Mutating an antibody against a Clostridium phage integrase family protein

The target, a phage integrase family protein from Clostridium (possibly a single domain): MKIRDWEKGVSSPIPFSKYEKFKETLIEYSDRNKERNLMLFILGRSTGYRLGDLVGLTIGQLKDALHDGYFSIQESKQYEQWKSTLSKNPNKKKPDKRDAPIGKNLEKYLKEYVKGKKRSDYAFPSTKDLDEHISQKAYSAILSEVGKSIGLKNISGHSLRKTYATKIYEESNKDLEQVRVAINHQSIEETKRYLGIKEKMKIDAALIADEDL

The starting antibody Fv, with heavy and light chains each numbered sequentially: VH: EVQLQESGPSLVKPSQTLSLTCSVTGDSIAIFNFSWIRKFPGNKLEYMGYISYSGSTYYHPSLKSRISITRDTSKNQYYLQLNSVTTEDTATYYCARYRGTYWGQGTSVTVSS VL: DIVLTQSPATLSVTPGDSVSLSCRASQSIYQLLHWYQQKSHESPRLLIKYAKKLASGIPSRFSGSGSGTDFTLSINSVETEDFGMYFCQQVDDLPFTFGGGTKLEIK

In silico complex, binder last:
Amino acid sequence: MKIRDWEKGVSSPIPFSKYEKFKETLIEYSDRNKERNLMLFILGRSTGYRLGDLVGLTIGQLKDALHDGYFSIQESKQYEQWKSTLSKNPNKKKPDKRDAPIGKNLEKYLKEYVKGKKRSDYAFPSTKDLDEHISQKAYSAILSEVGKSIGLKNISGHSLRKTYATKIYEESNKDLEQVRVAINHQSIEETKRYLGIKEKMKIDAALIADEDL
Amino acid sequence: EVQLQESGPSLVKPSQTLSLTCSVTGDSIAIFNFSWIRKFPGNKLEYMGYISYSGSTYYHPSLKSRISITRDTSKNQYYLQLNSVTTEDTATYYCARYRGTYWGQGTSVTVSS
Amino acid sequence: DIVLTQSPATLSVTPGDSVSLSCRASQSIYQLLHWYQQKSHESPRLLIKYAKKLASGIPSRFSGSGSGTDFTLSINSVETEDFGMYFCQQVDDLPFTFGGGTKLEIK
């Protein structure tokens, strides 16, 4: 049974069967920037933070997260939404920071990455100017080109967060509530649309009902 | 700067084990994958196998019964063992970054009596 | 195993000529093809990654094209240092196989 491709212009997750190929291709594509590009890839894929909340991190923040055992980041999308409503709802509660625990594999990458770097440095510097970080657009373009080279459509910066969500879905025995909580969605329906699984769920239900007729 | 350097014997007798070392500088073998590739007389290249960042291995099916790739992450080195060599194993042996984006200088190994 | 067939086996040219070398894969490998140059007694030198991307430090007279099964390495205005062996390698599926090579030699 074929699952319909993602719509054009909508980011797709990296398929599990292509994950290692994508990661290795990203490393080889990146030349001198392979450490930066790999670390950002791993971080986005393992924590589910949006690229906009990752690209501006400092080495100090990575080192602090390593010491603490988790990242704690104020997610800018929720923060700006809250801020924009203050004139109408001045007593609305500021969104909490989201915590993302660090597992053993992420710890290994982070420990190697921070060696010999100053706390004040950007974790993901621009190639042209070490006093600036890589832009979301620049990194998203890198991911898109890597995806194209291995036959994947619609890969962008959002693909990392979608891959995170999709892995939780598949590894949690299809637990949509766990995914909803992990990516801070308001409803299961929002999560189903985000994962792109609504049509697959209908097909699967029909196949199950067809069984043993 | 990433550098790969092979070391080991240049002459091995038939039926013996060929053992080579690759010393890696610049990249961690605990983060990146590394491979062994050989070039036969007559310019045929063969991808022998690799060891991954996690320590798992892949071996070319034709070598599977005779090959072992291992590593020592504390030394940032990985190793090739090829058992029961014959004259057909005479080749230049290269260590390389996974698919071959970086290559060592190569070490020529002759298998003869 | 994915088989790569390189043609021609030998190409004799004069410096200044422009040339094209062919590599054909036995199945689609998308853009997952590398090109290497190897001169006598040297290690392979990566020229082109992923069919089209010029590797770091490689002169712009080298270029690559193709996708799927048919790939081409082009050298615009061959220079004397370009003579040697050229190999393609597929990097799609293990084992990452190589073509048989094309020898570029002085006429």

Every structure and effect described here is a model's prediction, and none has been checked at the bench.

1. What happens with tryptophan in place of heavy Ile31, in CDR-H1? Prediction: it comes out behind the starting antibody, which remains the working design. Isoleucine rests against the target's Lys108, Tyr109 and Glu112. Tryptophan leaves Lys108 and spreads to Glu35, Leu38 and Tyr113. Meanwhile heavy Phe32 trades target Leu38 for Glu35, and heavy Tyr53 loses its hydrogen bond to target Glu20. The bulky ring seems to win its contacts by displacing its neighbors.

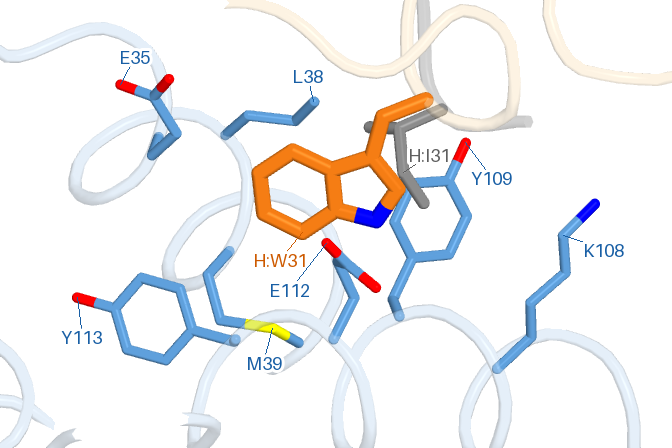
Tryptophan in place of heavy Ile31 near target Leu38, Tyr109 and Glu112, with the old side chain gray, the new one orange and the target's residues blue. Each close-up shows one of several predicted models, with close polar atoms joined by dashes; only those that persist from model to model count as bonds in the text.

2. How about valine in place of heavy Ile31, with phenylalanine in place of light Leu32 in CDR-L1? Prediction: the pair is severely damaging. The model cannot place the antibody with confidence, leaving no new contacts to read. Valine shortens the side chain against target Tyr109, and phenylalanine enlarges the one against target Ile150. Either could spoil a close fit.

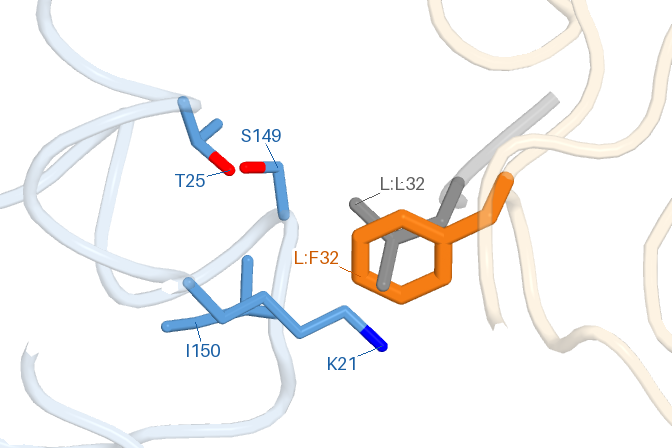
Phenylalanine in place of light Leu32, with target Lys21, Thr25, Ser149 and Ile150.

3. What about arginine in place of heavy Thr101, in CDR-H3, and glutamine in place of light Tyr30? Prediction: this design falls far behind, and no reliable complex emerges. In the working design, the threonine touches target Glu28 and the tyrosine covers target Ile150 and Gly151. Polar, flexible glutamine may suit that nonpolar patch poorly, but the two mutations cannot be separated here.

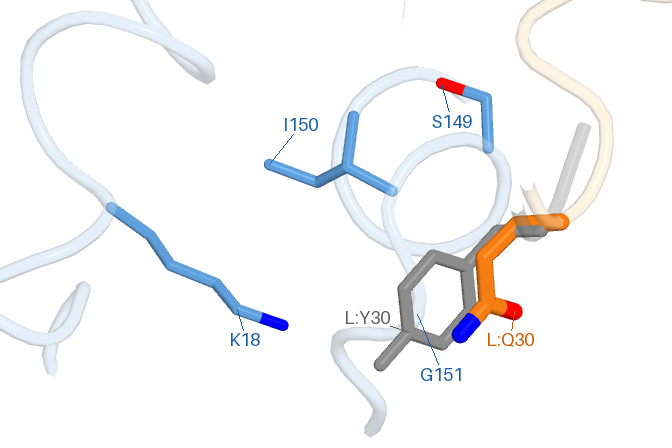
Glutamine in place of light Tyr30, with target Ser149, Ile150 and Gly151.

4. How does tryptophan fare in place of heavy Tyr98, in CDR-H3? Prediction: it is highly damaging. Tyrosine lies against target Glu24, and tryptophan extends that contact to Glu28. On either side, however, heavy Arg97 loses its salt bridge to Glu28 and heavy Arg99 its hydrogen bond to target Thr25. The larger ring probably crowds the arginines that face this acidic helix.

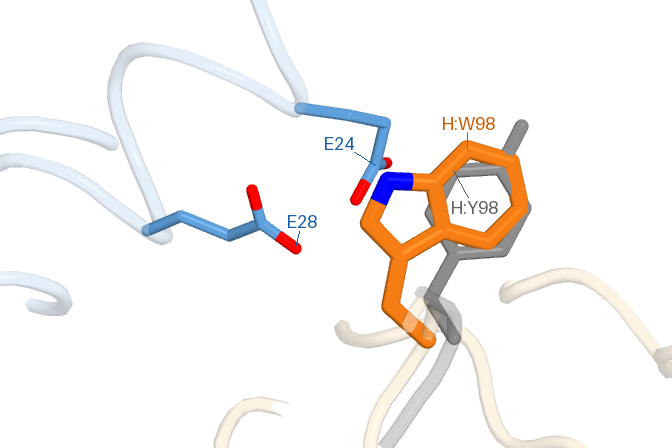
Tryptophan in place of heavy Tyr98, with target Glu24 and Glu28.

5. What does tyrosine do in place of heavy Ala30, in CDR-H1? Prediction: it is tolerated, with no clear gain, so alanine stays. The backbone hydrogen bond to target Lys108 persists, and the ring now leans on that lysine too. A bond made through the backbone can survive very different side chains, which may explain the tolerance.

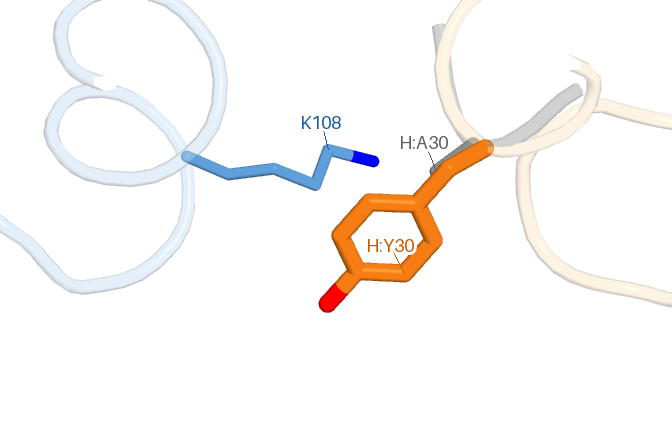
Tyrosine in place of heavy Ala30, with target Lys108.

6. What follows from lysine in place of heavy Arg99? Prediction: the design comes out far behind. Arginine hydrogen-bonds to target Thr25 and forms a salt bridge with Glu28, whereas lysine merely touches Glu28. New contacts from heavy Arg97 to target Lys34 and from light Lys49 to target Tyr29 do not compensate. Since the charge is unchanged, the position apparently needs the reach and broad hydrogen-bonding head of arginine.

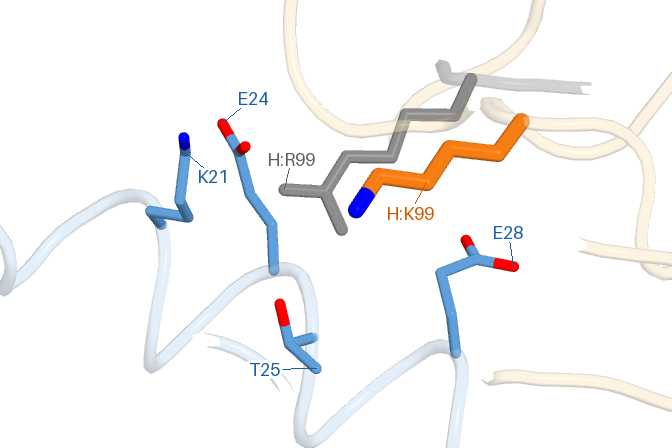
Lysine in place of heavy Arg99, with target Thr25 and Glu28.

7. What about serine in place of heavy Ala30, together with leucine in place of light Gln31? Prediction: the pair comes out ahead, and both mutations enter the working design. Serine keeps the backbone bond to target Lys108. Leucine sits against target Ser149 as glutamine did, though the backbone-to-backbone hydrogen bond there is absent from this model. The contacts do not explain the gain, and neither mutation can be credited alone.

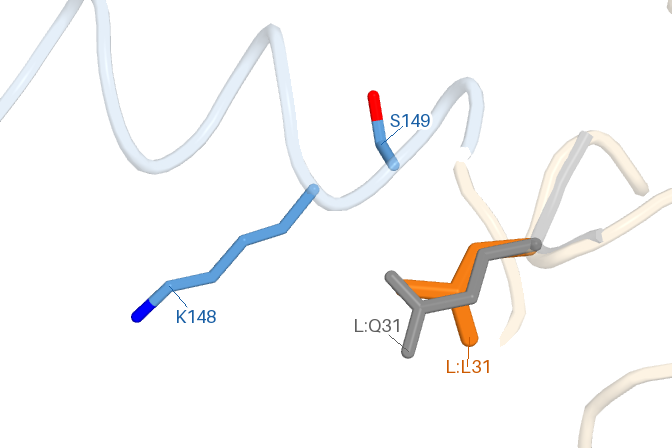
Leucine in place of light Gln31, with target Lys148 and Ser149.

8. How do leucine in place of heavy Arg97 and lysine in place of light Asp92, in CDR-L3, work together? Prediction: they are very damaging, and the model finds no dependable binding arrangement. Arg97 forms a salt bridge with target Glu24, and Asp92 with target Lys21. Leucine removes the first pairing and lysine reverses the second, so lost charge complementarity is a likely cause.

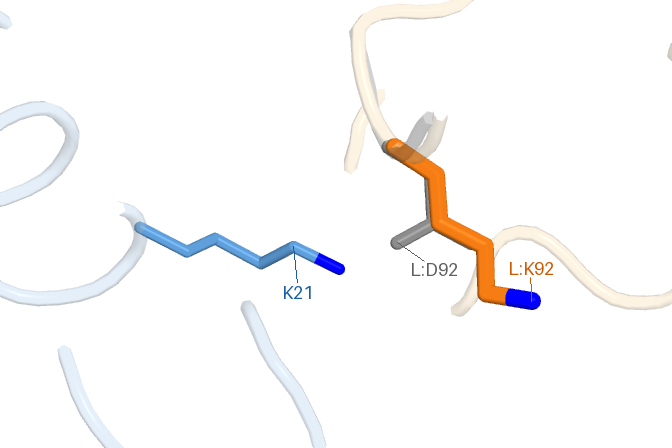
Lysine in place of light Asp92, laid onto the earlier design's pose beside target Lys21.

9. What happens with serine in place of both heavy Tyr53, in CDR-H2, and light Lys49, in the framework? Prediction: the result is about level, and the working design is unchanged. Heavy Ser53 gives up tyrosine's packing and hydrogen bonds with target Glu20 and Lys23 but makes a backbone bond to Lys108. Light Ser49 makes no lasting contact, forfeiting a salt bridge to target Asp31 and a bond to the Glu28 backbone. Light Lys53 gains a bond to the target's Tyr29 backbone. The lost contacts may be dispensable, or offset by the new ones.

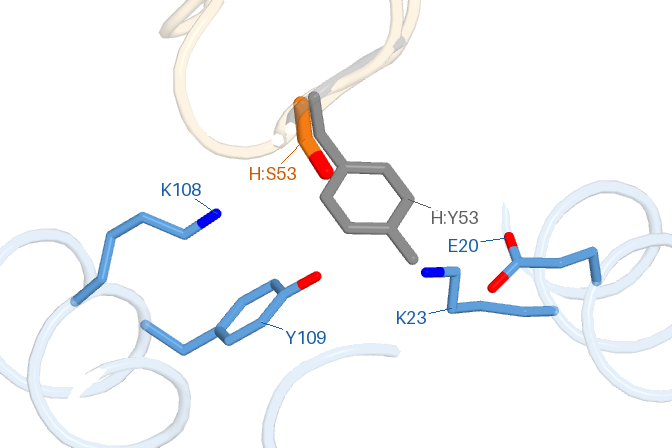
Serine in place of heavy Tyr53, with target Glu20, Lys23 and Lys108.

10. What is the effect of arginine in place of light Asp92? Prediction: it lands far behind the working design. Aspartate holds target Lys21 through a salt bridge and a backbone hydrogen bond, while arginine only grazes it. This lone mutation suggests that a positive charge facing Lys21 is harmful in itself, consistent with design 8.

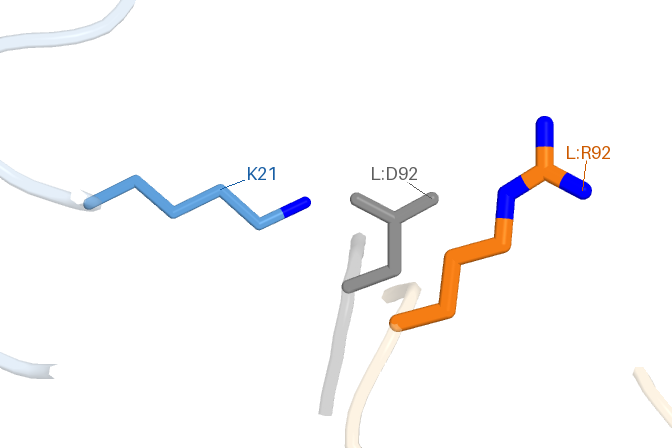
Arginine in place of light Asp92, with target Lys21.

11. And glutamine in place of light Asp92, with arginine in place of heavy Thr101? Prediction: the combination is damaging, though less so than design 10. Glutamine keeps the backbone bond to target Lys21 but replaces the salt bridge with a neutral hydrogen bond. Arginine exchanges threonine's hydrogen bond to target Glu28 for a salt bridge with Asp31, and light Leu32 picks up target Ser149. Either exchange could be the cost. Still, Arg101 fits into a modelled complex here, casting some suspicion on light Gln30 in design 3.

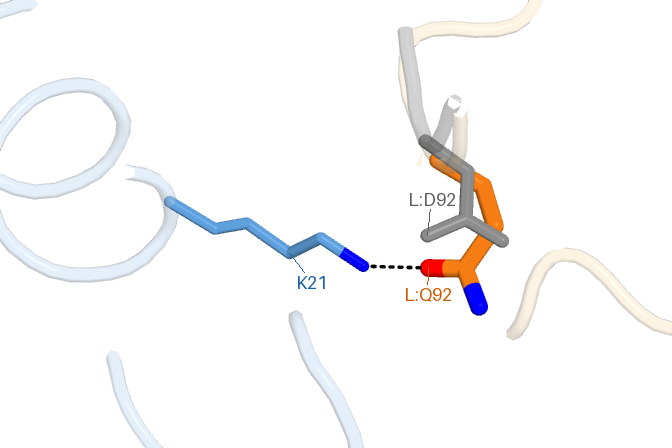
Glutamine in place of light Asp92, with target Lys21.

12. What comes of leucine in place of light Tyr30 and phenylalanine in place of light Leu32? Prediction: the pair is tolerated but offers no advantage, and is not kept. Leu30 only brushes target Ser149 and Ile150, while Phe32 reaches beyond Ile150 to Ser149 and Lys21. Light Leu31 loses target Ser149, light Asp93 its salt bridge to Lys21, and heavy Arg99 its bond to Thr25. The new ring may make up for these losses. Its acceptance here hints that heavy Val31 was the trouble in design 2, although the surroundings differ.

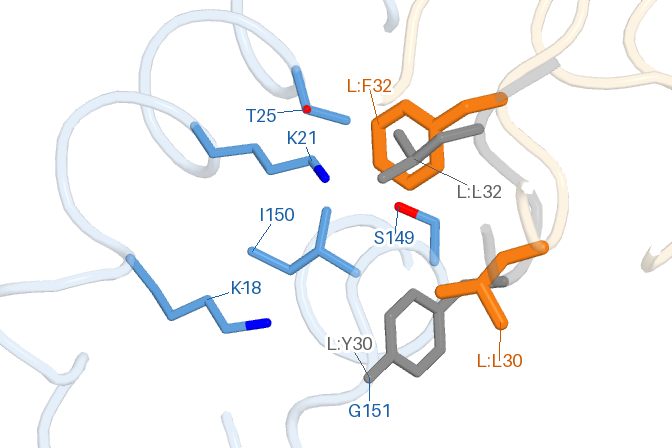
Leucine in place of light Tyr30 and phenylalanine in place of light Leu32, with target Lys21, Ser149, Ile150 and Gly151.

13. How does serine do in place of heavy Asn33, in CDR-H1? Prediction: it is advantageous and joins the working design. Asparagine hardly meets target Glu24, whereas serine hydrogen-bonds to it. The short side chain plausibly presents its hydroxyl to the carboxylate without crowding nearby residues.

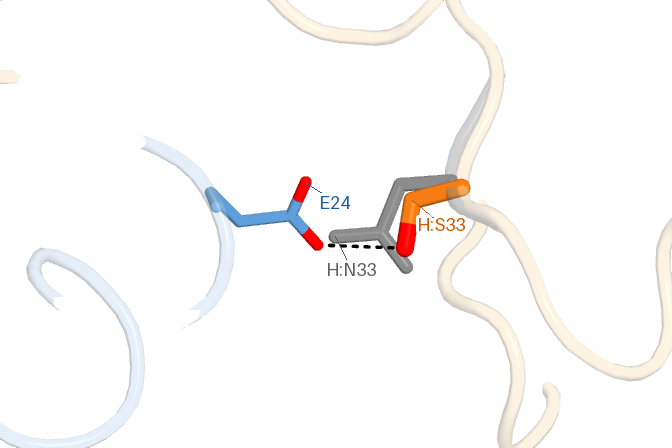
Serine in place of heavy Asn33, with target Glu24.

14. What about leucine in place of light Tyr50, in CDR-L2? Prediction: it comes out ahead and is carried forward. Tyrosine contacts target Thr25, Glu28 and Tyr29 and hydrogen-bonds to Glu28. Leucine keeps only Thr25 and Tyr29, and light Lys49 now settles against Glu28. A compact hydrophobic group may fit this spot better, leaving the glutamate to other partners.

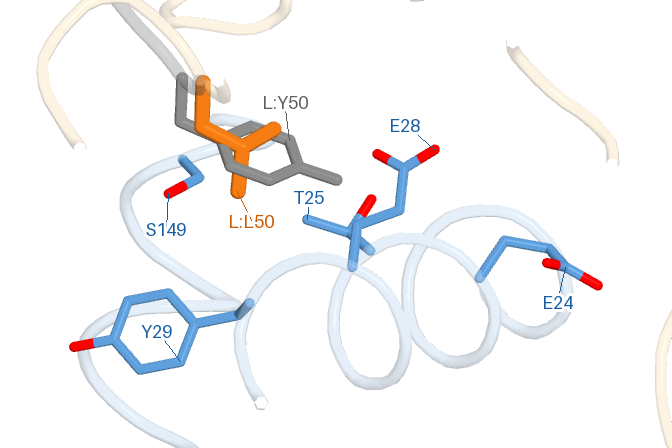
Leucine in place of light Tyr50, with target Thr25, Glu28 and Tyr29.

Design 14 is the best overall and comes out far ahead of the start in the prediction. It carries heavy Ser30 and Ser33 and light Leu31 and Leu50: VH: EVQLQESGPSLVKPSQTLSLTCSVTGDSISIFSFSWIRKFPGNKLEYMGYISYSGSTYYHPSLKSRISITRDTSKNQYYLQLNSVTTEDTATYYCARYRGTYWGQGTSVTVSS VL: DIVLTQSPATLSVTPGDSVSLSCRASQSIYLLLHWYQQKSHESPRLLIKLAKKLASGIPSRFSGSGSGTDFTLSINSVETEDFGMYFCQQVDDLPFTFGGGTKLEIK

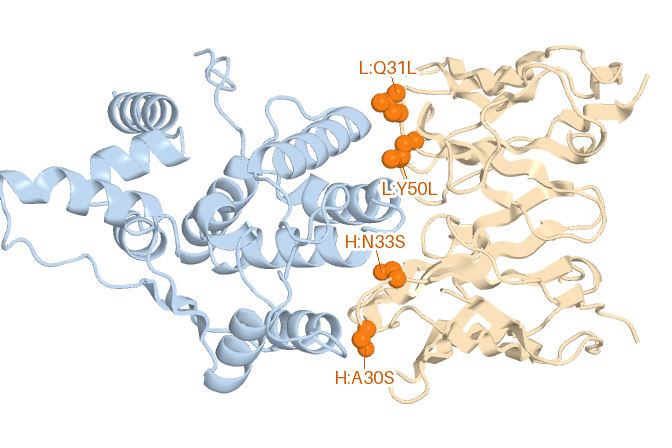
The whole final complex, with the target pale blue, the antibody pale orange and the side chains that differ from the start as orange spheres.

What does this target want from a binder? Above all, the predictions favor matched charges along the helix bearing its Lys21, Glu24 and Glu28. In the confidently modelled final complex, heavy Arg97 and Arg99 pair with the glutamates, light His34 hydrogen-bonds to Glu28, and light Asp92 and Asp93 pair with Lys21. Serine is favored at heavy 33, although its bond to Glu24 does not appear in the final model.

Around these charges, the predictions favor well-fitted nonpolar side chains: heavy Ile31 against target Tyr109, heavy Phe32 against target Ile27 and Leu38, light Leu50 against target Thr25 and Tyr29, and light positions 30 to 32 over target Ser149 and Ile150. Heavy position 30 looks permissive, as do heavy 53 and light 49 when changed together. The predictions argue against a positive charge at light 92, lysine at heavy 99, and tryptophan at heavy 31 or 98, where extra contacts come at the expense of their neighbors'.